# Recognition of a phosphoribosylanthranilate isomerase by a minibinder

The target was N-(5'-phosphoribosyl)anthranilate isomerase from Chloroflexota, an enzyme of tryptophan biosynthesis.

Target sequence, possibly one domain of the protein: MKIKICGITNIEDAQLAVALGATHIGLNFYPKSPRYITKQKALDITGSIRQLATPPIIVGIFVNKSEKSIRTTIKDIGLDLAQLHGDEPHTLIKNLGKLAYKAYRLGKDNIPSPIPKLCLVDAYVKGKYGGGGTTTDWEKAALIAKKTHVFLAGGLTPENISEAIKHVQPWGVDVASGVESEPGIKDPNKIQRFVENTINSIQHYTVNDNV

Starting binder, 94 residues: MKKPKYRKRVTFTNLETGEESIFEAVDGKFYFNGKEVSDEEFIEAVKELAKKAGVELVQVALYSKGDTSVFGIKFSNKEKLLKKYRVKTEITEV

Folding the sequences together gives this model.
Amino acid sequence: MKIKICGITNIEDAQLAVALGATHIGLNFYPKSPRYITKQKALDITGSIRQLATPPIIVGIFVNKSEKSIRTTIKDIGLDLAQLHGDEPHTLIKNLGKLAYKAYRLGKDNIPSPIPKLCLVDAYVKGKYGGGGTTTDWEKAALIAKKTHVFLAGGLTPENISEAIKHVQPWGVDVASGVESEPGIKDPNKIQRFVENTINSIQHYTVNDNV
Amino acid sequence: MKKPKYRKRVTFTNLETGEESIFEAVDGKFYFNGKEVSDEEFIEAVKELAKKAGVELVQVALYSKGDTSVFGIKFSNKEKLLKKYRVKTEITEV
């Protein structure tokens, strides 16, 4: 199970997330986000974690940026992937290829045909801004997760992650606010509980072939 | 107290001998086999476990601030470790 801790804003939280079992970290370059960071701060963070024996996949979050701006930021910071979280056209996604994947908001965005090989699905849609996953939303996400690699996102918390995994069986999980003490500041206990509950949910559903 | 506290306990049980190595974090502190230990003592106990298991220790992360303590342990070969040890992880509210 891939585990992405998104909205990392400082070195301590980056190091802690990786140490506690995150496989991916997210750095947010959207200025209107409370989790926004500058290129310099992103360089400080990536410099601190790049030298780990098993470094995480570093994902940059972009909203409606040009291909050139995205590629320049990837190169300057050393990002592994770009997550496109706006209304980006198909041509941009196609041109970026393996460097990028799109985030789709259930109930607002249409997932294209043919289905992408990797995407993020925001299943926590309540009103315009997202904010409360339901079993119906997770059932829709599960249909997509059967067809492709999905990061399940949207209101995930240490308390709901086991049930979310049970319903969706995603390729990976994505969490931001659900493991924070305040916007952009991670809570060590919440990260620890989120990661362990994710791991225990996989072990619960991993059937030993000895049966 | 307004904020819940959590205890993390990781128990390594040697499958041949039944010997247990128990690592805990709670209340801003770390414990090995029920005894409060320093960061260095905790790390040395993990290194000794890795040696007995025939695996390399990739990382031990310890975090302590105020009443919060958490840790993470990563070995080079989890499959090899699990051939010799049962591993149980528990997080409980205290």

The site joined two helical stretches of the target, one carrying the nonpolar L16, A19 and L20, the other P188 and the polar N189, Q192, R193 and E196. The binder lay against them mainly through its β-strands, with its Y63 and V70 reaching both stretches. All structures and binding effects described here were computed, and none was measured. Each mutant was made from, and compared with, the best design so far, called the parent.

1. A61F+F71I left predicted affinity essentially unchanged. The new ring at binder position 61 reached target L16 as well as A19, while position 71 lost its backbone hydrogen bond to target Q192. Added nonpolar contact may have offset the missing bond. The parent was kept.

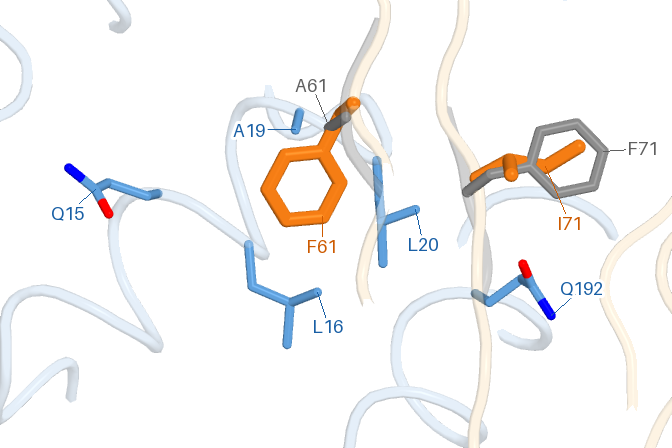
A61F+F71I near target L16, A19, L20 and Q192, with old side chains gray, new ones orange and target residues blue. Here and below, any dashes link polar atoms that lie close in one sampled model; the text follows the consensus of the predictions, so the two can differ.

2. Y6R+T11R+S76I gave much lower predicted affinity, and the mutant could not be placed reliably on the target. Of the replaced residues, only Y6 had made steady contact, lying against target N189 and R193 and hydrogen-bonding to the latter. An arginine there may have repelled R193.

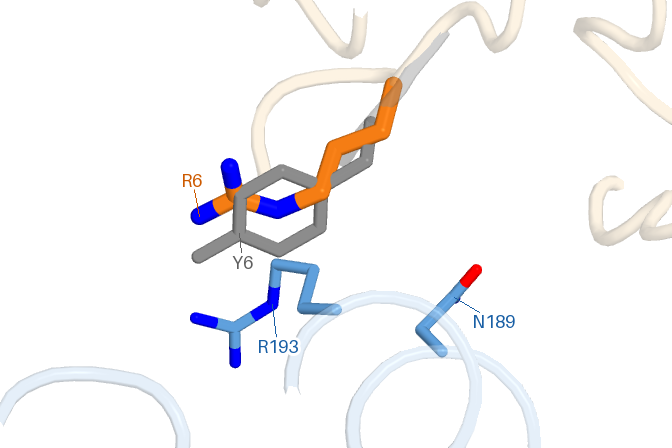
Y6R beside target N189 and R193.

3. With Y63L+T68N, predicted affinity fell sharply, and no dependable binding geometry emerged. Binder Y63 had covered target E12, L16 and P188, and binder T68 had also met P188. Aromatic rings pair well with proline, so losing the tyrosine was a plausible cause.

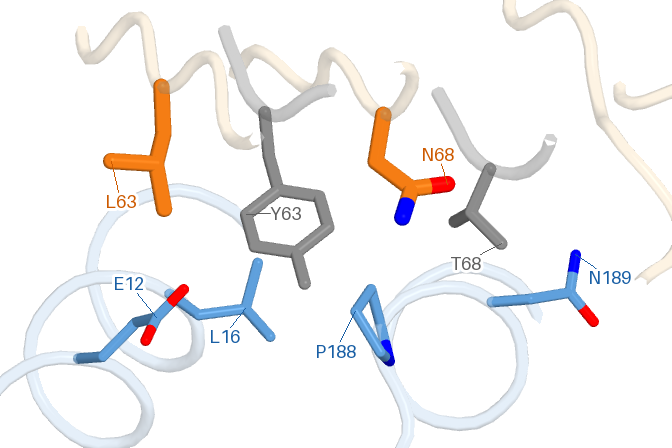
Y63L+T68N with target E12, L16, P188 and N189.

4. Y63N+I91L also had far lower predicted affinity, with an uncertain orientation. Small, polar asparagine probably could not cover target L16 and P188 as tyrosine had. Leucine at binder position 91 also reshaped a side chain that had rested on target Q192, R193 and E196.

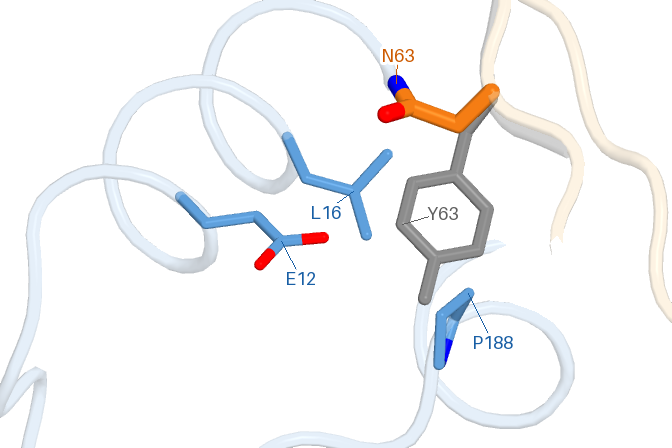
Y63N laid onto the parent's pose, with target E12, L16 and P188.

5. For Q59M+Y63F, predicted affinity was lower. Methionine reached target Q15, A19 and L52, where glutamine had only grazed A19. Phenylalanine, however, kept target E12 and P188 but lost L16, and the backbone hydrogen bond from binder F71 to target Q192 disappeared. These losses apparently outweighed the new packing.

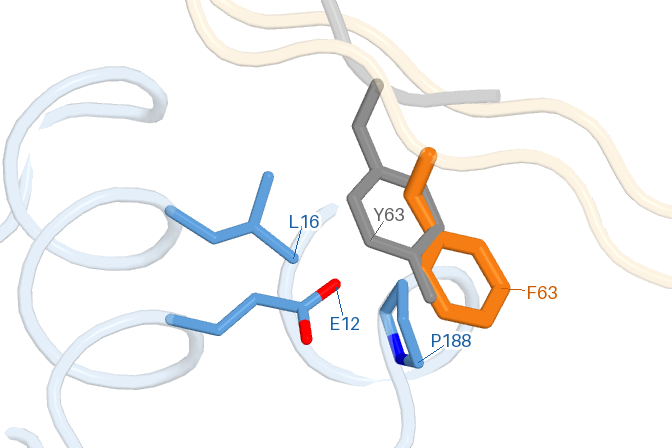
Y63F against target E12, L16 and P188.

6. Y6D+F71Q lowered predicted affinity greatly and left the complex poorly defined. Aspartate could in principle pair with target R193, but it lacked the ring that had lain against that residue and N189. Binder F71 had bonded to the target through its backbone, so the contacts said little about the effect of glutamine.

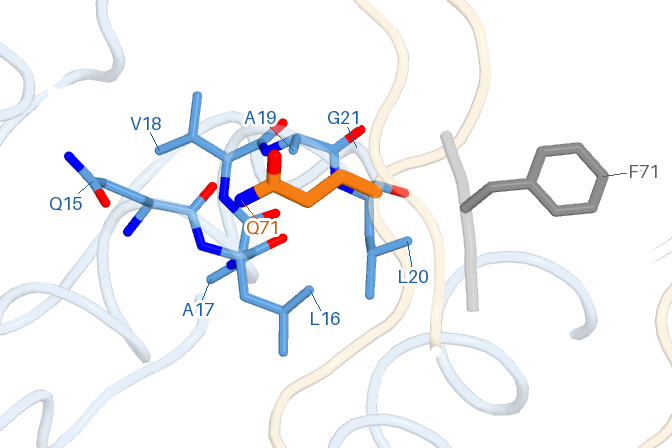
F71Q overlaid on the parent's pose, beside target Q15 through G21.

7. T68V+K74R yielded lower predicted affinity. Valine, lacking threonine's hydroxyl, only brushed target P188 and N189, and arginine made glancing contact with target V18 and T54. Binder V70 also lost target L20, suggesting that its strand sat less snugly.

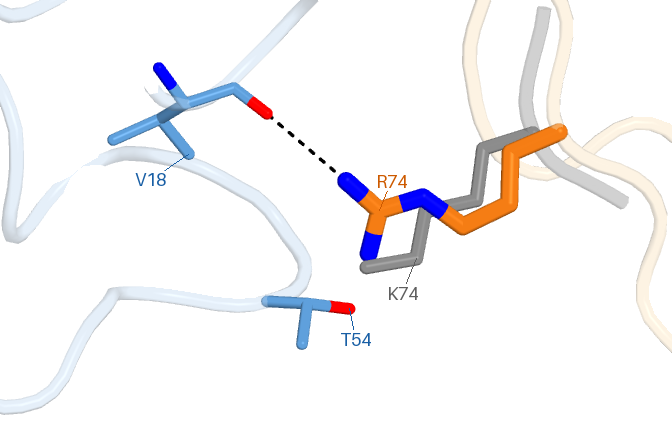
K74R near target V18 and T54.

8. Q59I+K78M+I91V gave much higher predicted affinity and became the parent. Isoleucine at 59 nestled against target Q15, V18, A19 and L52, a mostly nonpolar patch that glutamine had hardly used. Methionine met target V207, N208 and D209, with a backbone hydrogen bond to D209, while valine kept target Q192 and E196 but gave up R193. The binder also shifted: its V58 reached target L52, its A61 moved from target A19 to L16, and its I73 formed a backbone-to-backbone hydrogen bond with target A19. Salt bridges from binder K3 and K8 to target D187 and E196 were lost. The new packing and backbone bonds probably more than compensated, although no single mutation could be credited.

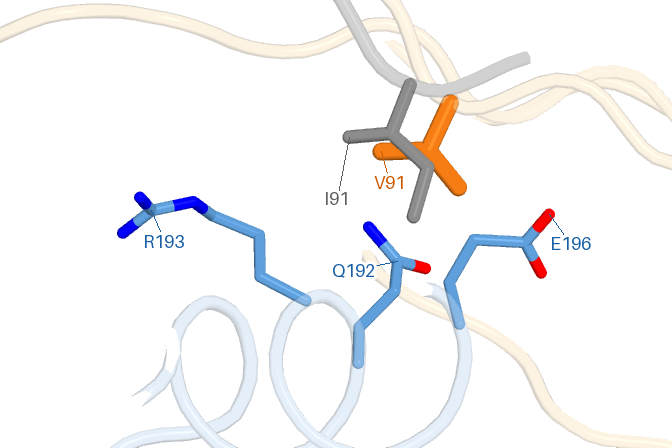
I91V with target Q192, R193 and E196.

9. After G72Y+K74E+E79Y, predicted affinity was far lower, and the binder had no convincing placement. Its G72 had lain close to target A19, L20 and V211, perhaps leaving no room for a ring. Glutamate reversed the charge of a lysine that had hydrogen-bonded to target T54, and the other tyrosine replaced a residue resting on target V207.

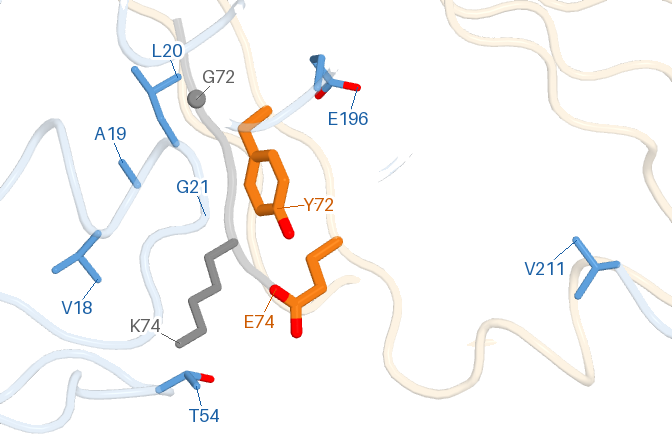
G72Y+K74E near target A19, L20, T54 and V211.

10. K8R+Y63L lowered predicted affinity. Arginine formed a salt bridge with target E196 in place of lysine's hydrogen bond to the backbone of target V211, and leucine contacted target E12 and P188. Elsewhere, binder Y6 lost its hydrogen bond to target R193. That loss or the missing ring may have cost more than the salt bridge returned.

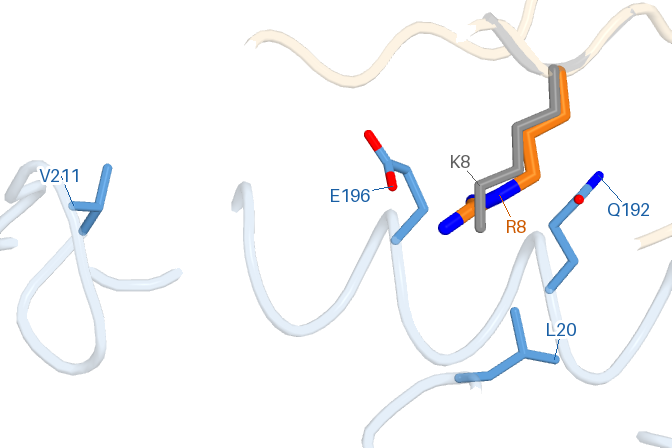
K8R with target L20, Q192, E196 and V211.

11. The A61L+F71Y mutant had lower predicted affinity. Leucine added target Q15 to the existing L16 contact, but binder I59 lost Q15, as though the two neighbours competed for it. Tyrosine at 71, like phenylalanine, only skimmed target L20 and Q192.

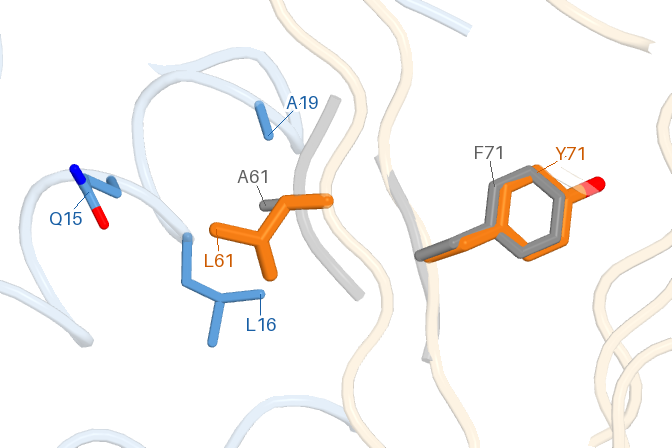
A61L+F71Y beside target Q15, L16 and A19.

12. K3E+D39N raised predicted affinity, and both mutations were carried forward. Neither binder position, 3 in a loop or 39 in the first helix, touched the target steadily before or after. The contacts did not explain the gain.

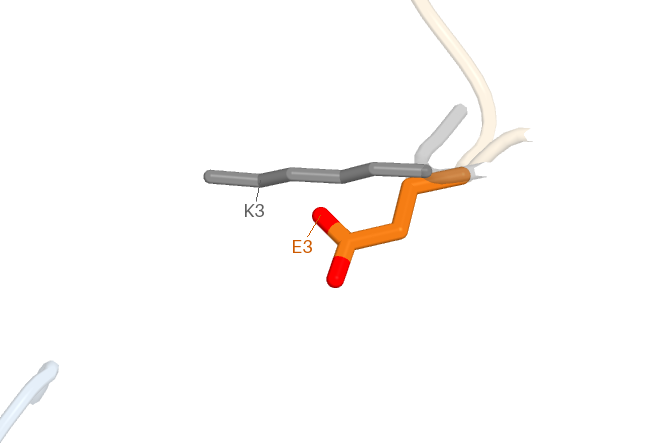
K3E, with no target residue close enough to be drawn.

13. With A61S+F71L, predicted affinity was much lower. Serine still met target L16, and position 71 remained at the fringe of target L20 and Q192. A hydroxyl may have been unwelcome against leucine, but the unchanged contacts did not account for so large a loss.

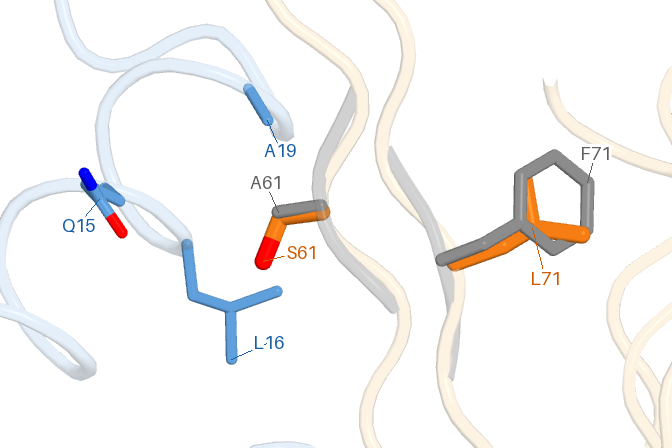
A61S+F71L near target Q15, L16 and A19.

14. E56L+F71H brought a steep drop in predicted affinity and no trustworthy model of the complex. Binder E56 had only brushed target A53, and binder F71 had been similarly peripheral. The phenyl ring may have supported the binder's own structure, though the interface contacts could not show this.

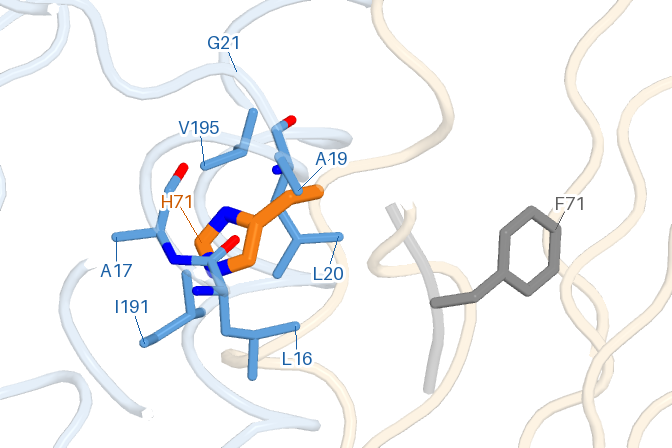
F71H laid onto the parent's pose, near target L16, A19, L20, I191 and V195.

15. E56Q+A61I made predicted affinity far lower. Glutamine, like glutamate, scarcely reached target A53. Isoleucine spread over target Q15, L16 and A19, while binder I59 lost target L52. As with leucine at 61, a branched side chain seemed to gain contact at its neighbour's expense.

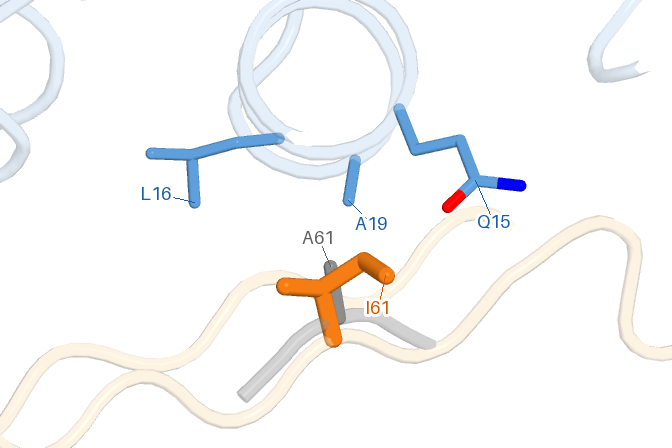
A61I against target Q15, L16 and A19.

16. For S76A+V91I, predicted affinity was higher, and this mutant became the parent. Alanine, in a binder loop, lightly touched target A53 and T54. Valine at 91 had by then retained only target E196, and restoring isoleucine recovered Q192. Its extra carbon may have fitted better along the aliphatic parts of those side chains, but the two mutations were not tested apart.

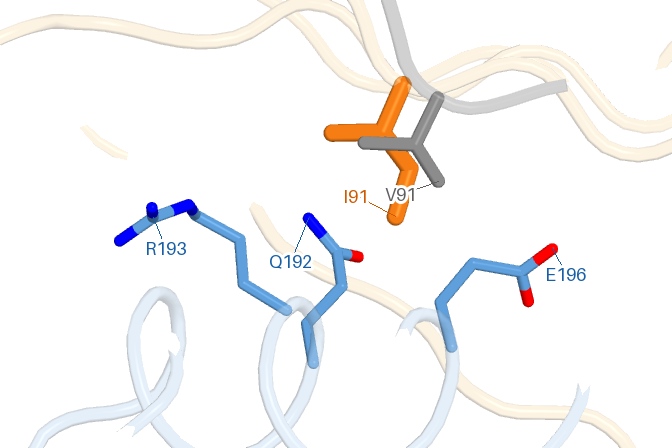
V91I with target Q192, R193 and E196.

17. I59S+A61G resulted in much lower predicted affinity. Serine abandoned target Q15, A19 and L52, and glycine lost target L16. The binder shifted, losing its V58 packing and the hydrogen bonds of its I73 and K74, and bringing its E3 near the like-charged target D187. New polar links from binder K8 to target E196 and binder Y63 to target E12 evidently did not make up for this.

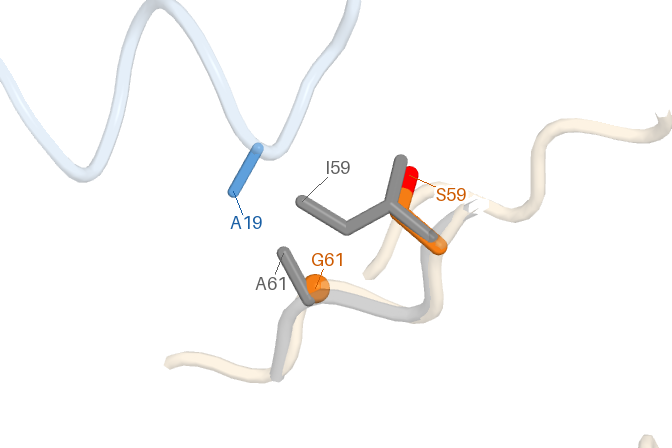
I59S+A61G near target A19, with the parent laid onto the new pose.

18. With I59L+A76Y, predicted affinity dropped markedly. Leucine covered target Q15, V18, A19 and L52, and tyrosine settled on target A53 and T54. Binder K8, V10 and I73 gained contacts with target V211, while binder T89 lost target E196. The contacts offered no clear reason for a loss of this size.

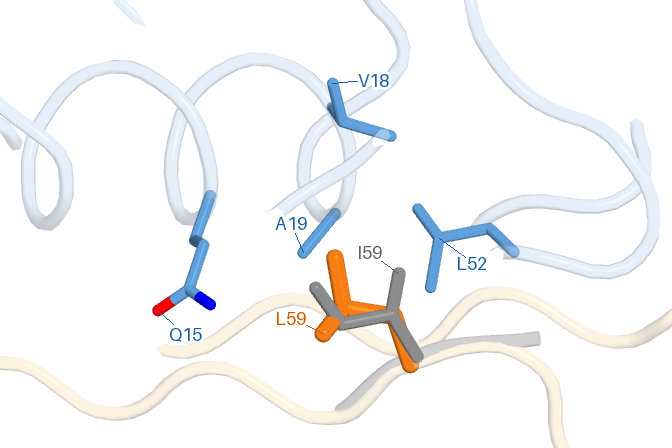
I59L among target Q15, V18, A19 and L52.

The best design was mutant 16, which differed from the start by K3E+D39N+Q59I+S76A+K78M. It had much higher predicted affinity than the starting binder and a confidently modelled interface.

Final sequence: MKEPKYRKRVTFTNLETGEESIFEAVDGKFYFNGKEVSNEEFIEAVKELAKKAGVELVIVALYSKGDTSVFGIKFANMEKLLKKYRVKTEITEV

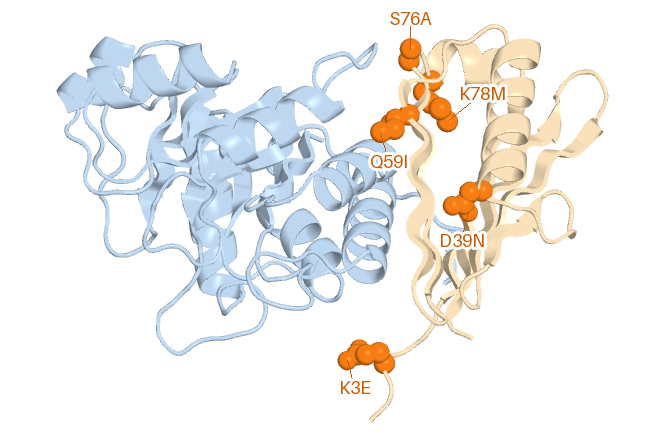
The final complex, with the target pale blue, the binder pale orange and side chains that differ from the start as orange spheres.

On the target's nonpolar patch, the predictions favored compact hydrophobic side chains: binder V58 on target L52, I59 on Q15, A19 and L52, and A61 on L16. Binder I73 and K74 added hydrogen bonds to the target backbone at A19 and T54. On the more polar stretch, they favored binder Y6 against target N189 and R193, Y63 on P188, and K8, T89 and I91 along Q192 and E196, with binder V70 bridging the two stretches. Binder M78 arrived with the large gain, but was not among the final model's steady contacts.

The predictions disfavored mutants that replaced either of those binder tyrosines or K74, put a polar residue at 71, or exchanged I59 even for leucine. At 61, only phenylalanine, paired with F71I in the starting design, matched alanine. Because mutations always came in groups, these preferences remained inferences. Across the series, an added contact or salt bridge was a poor guide to predicted affinity unless the rest of the interface was considered with it.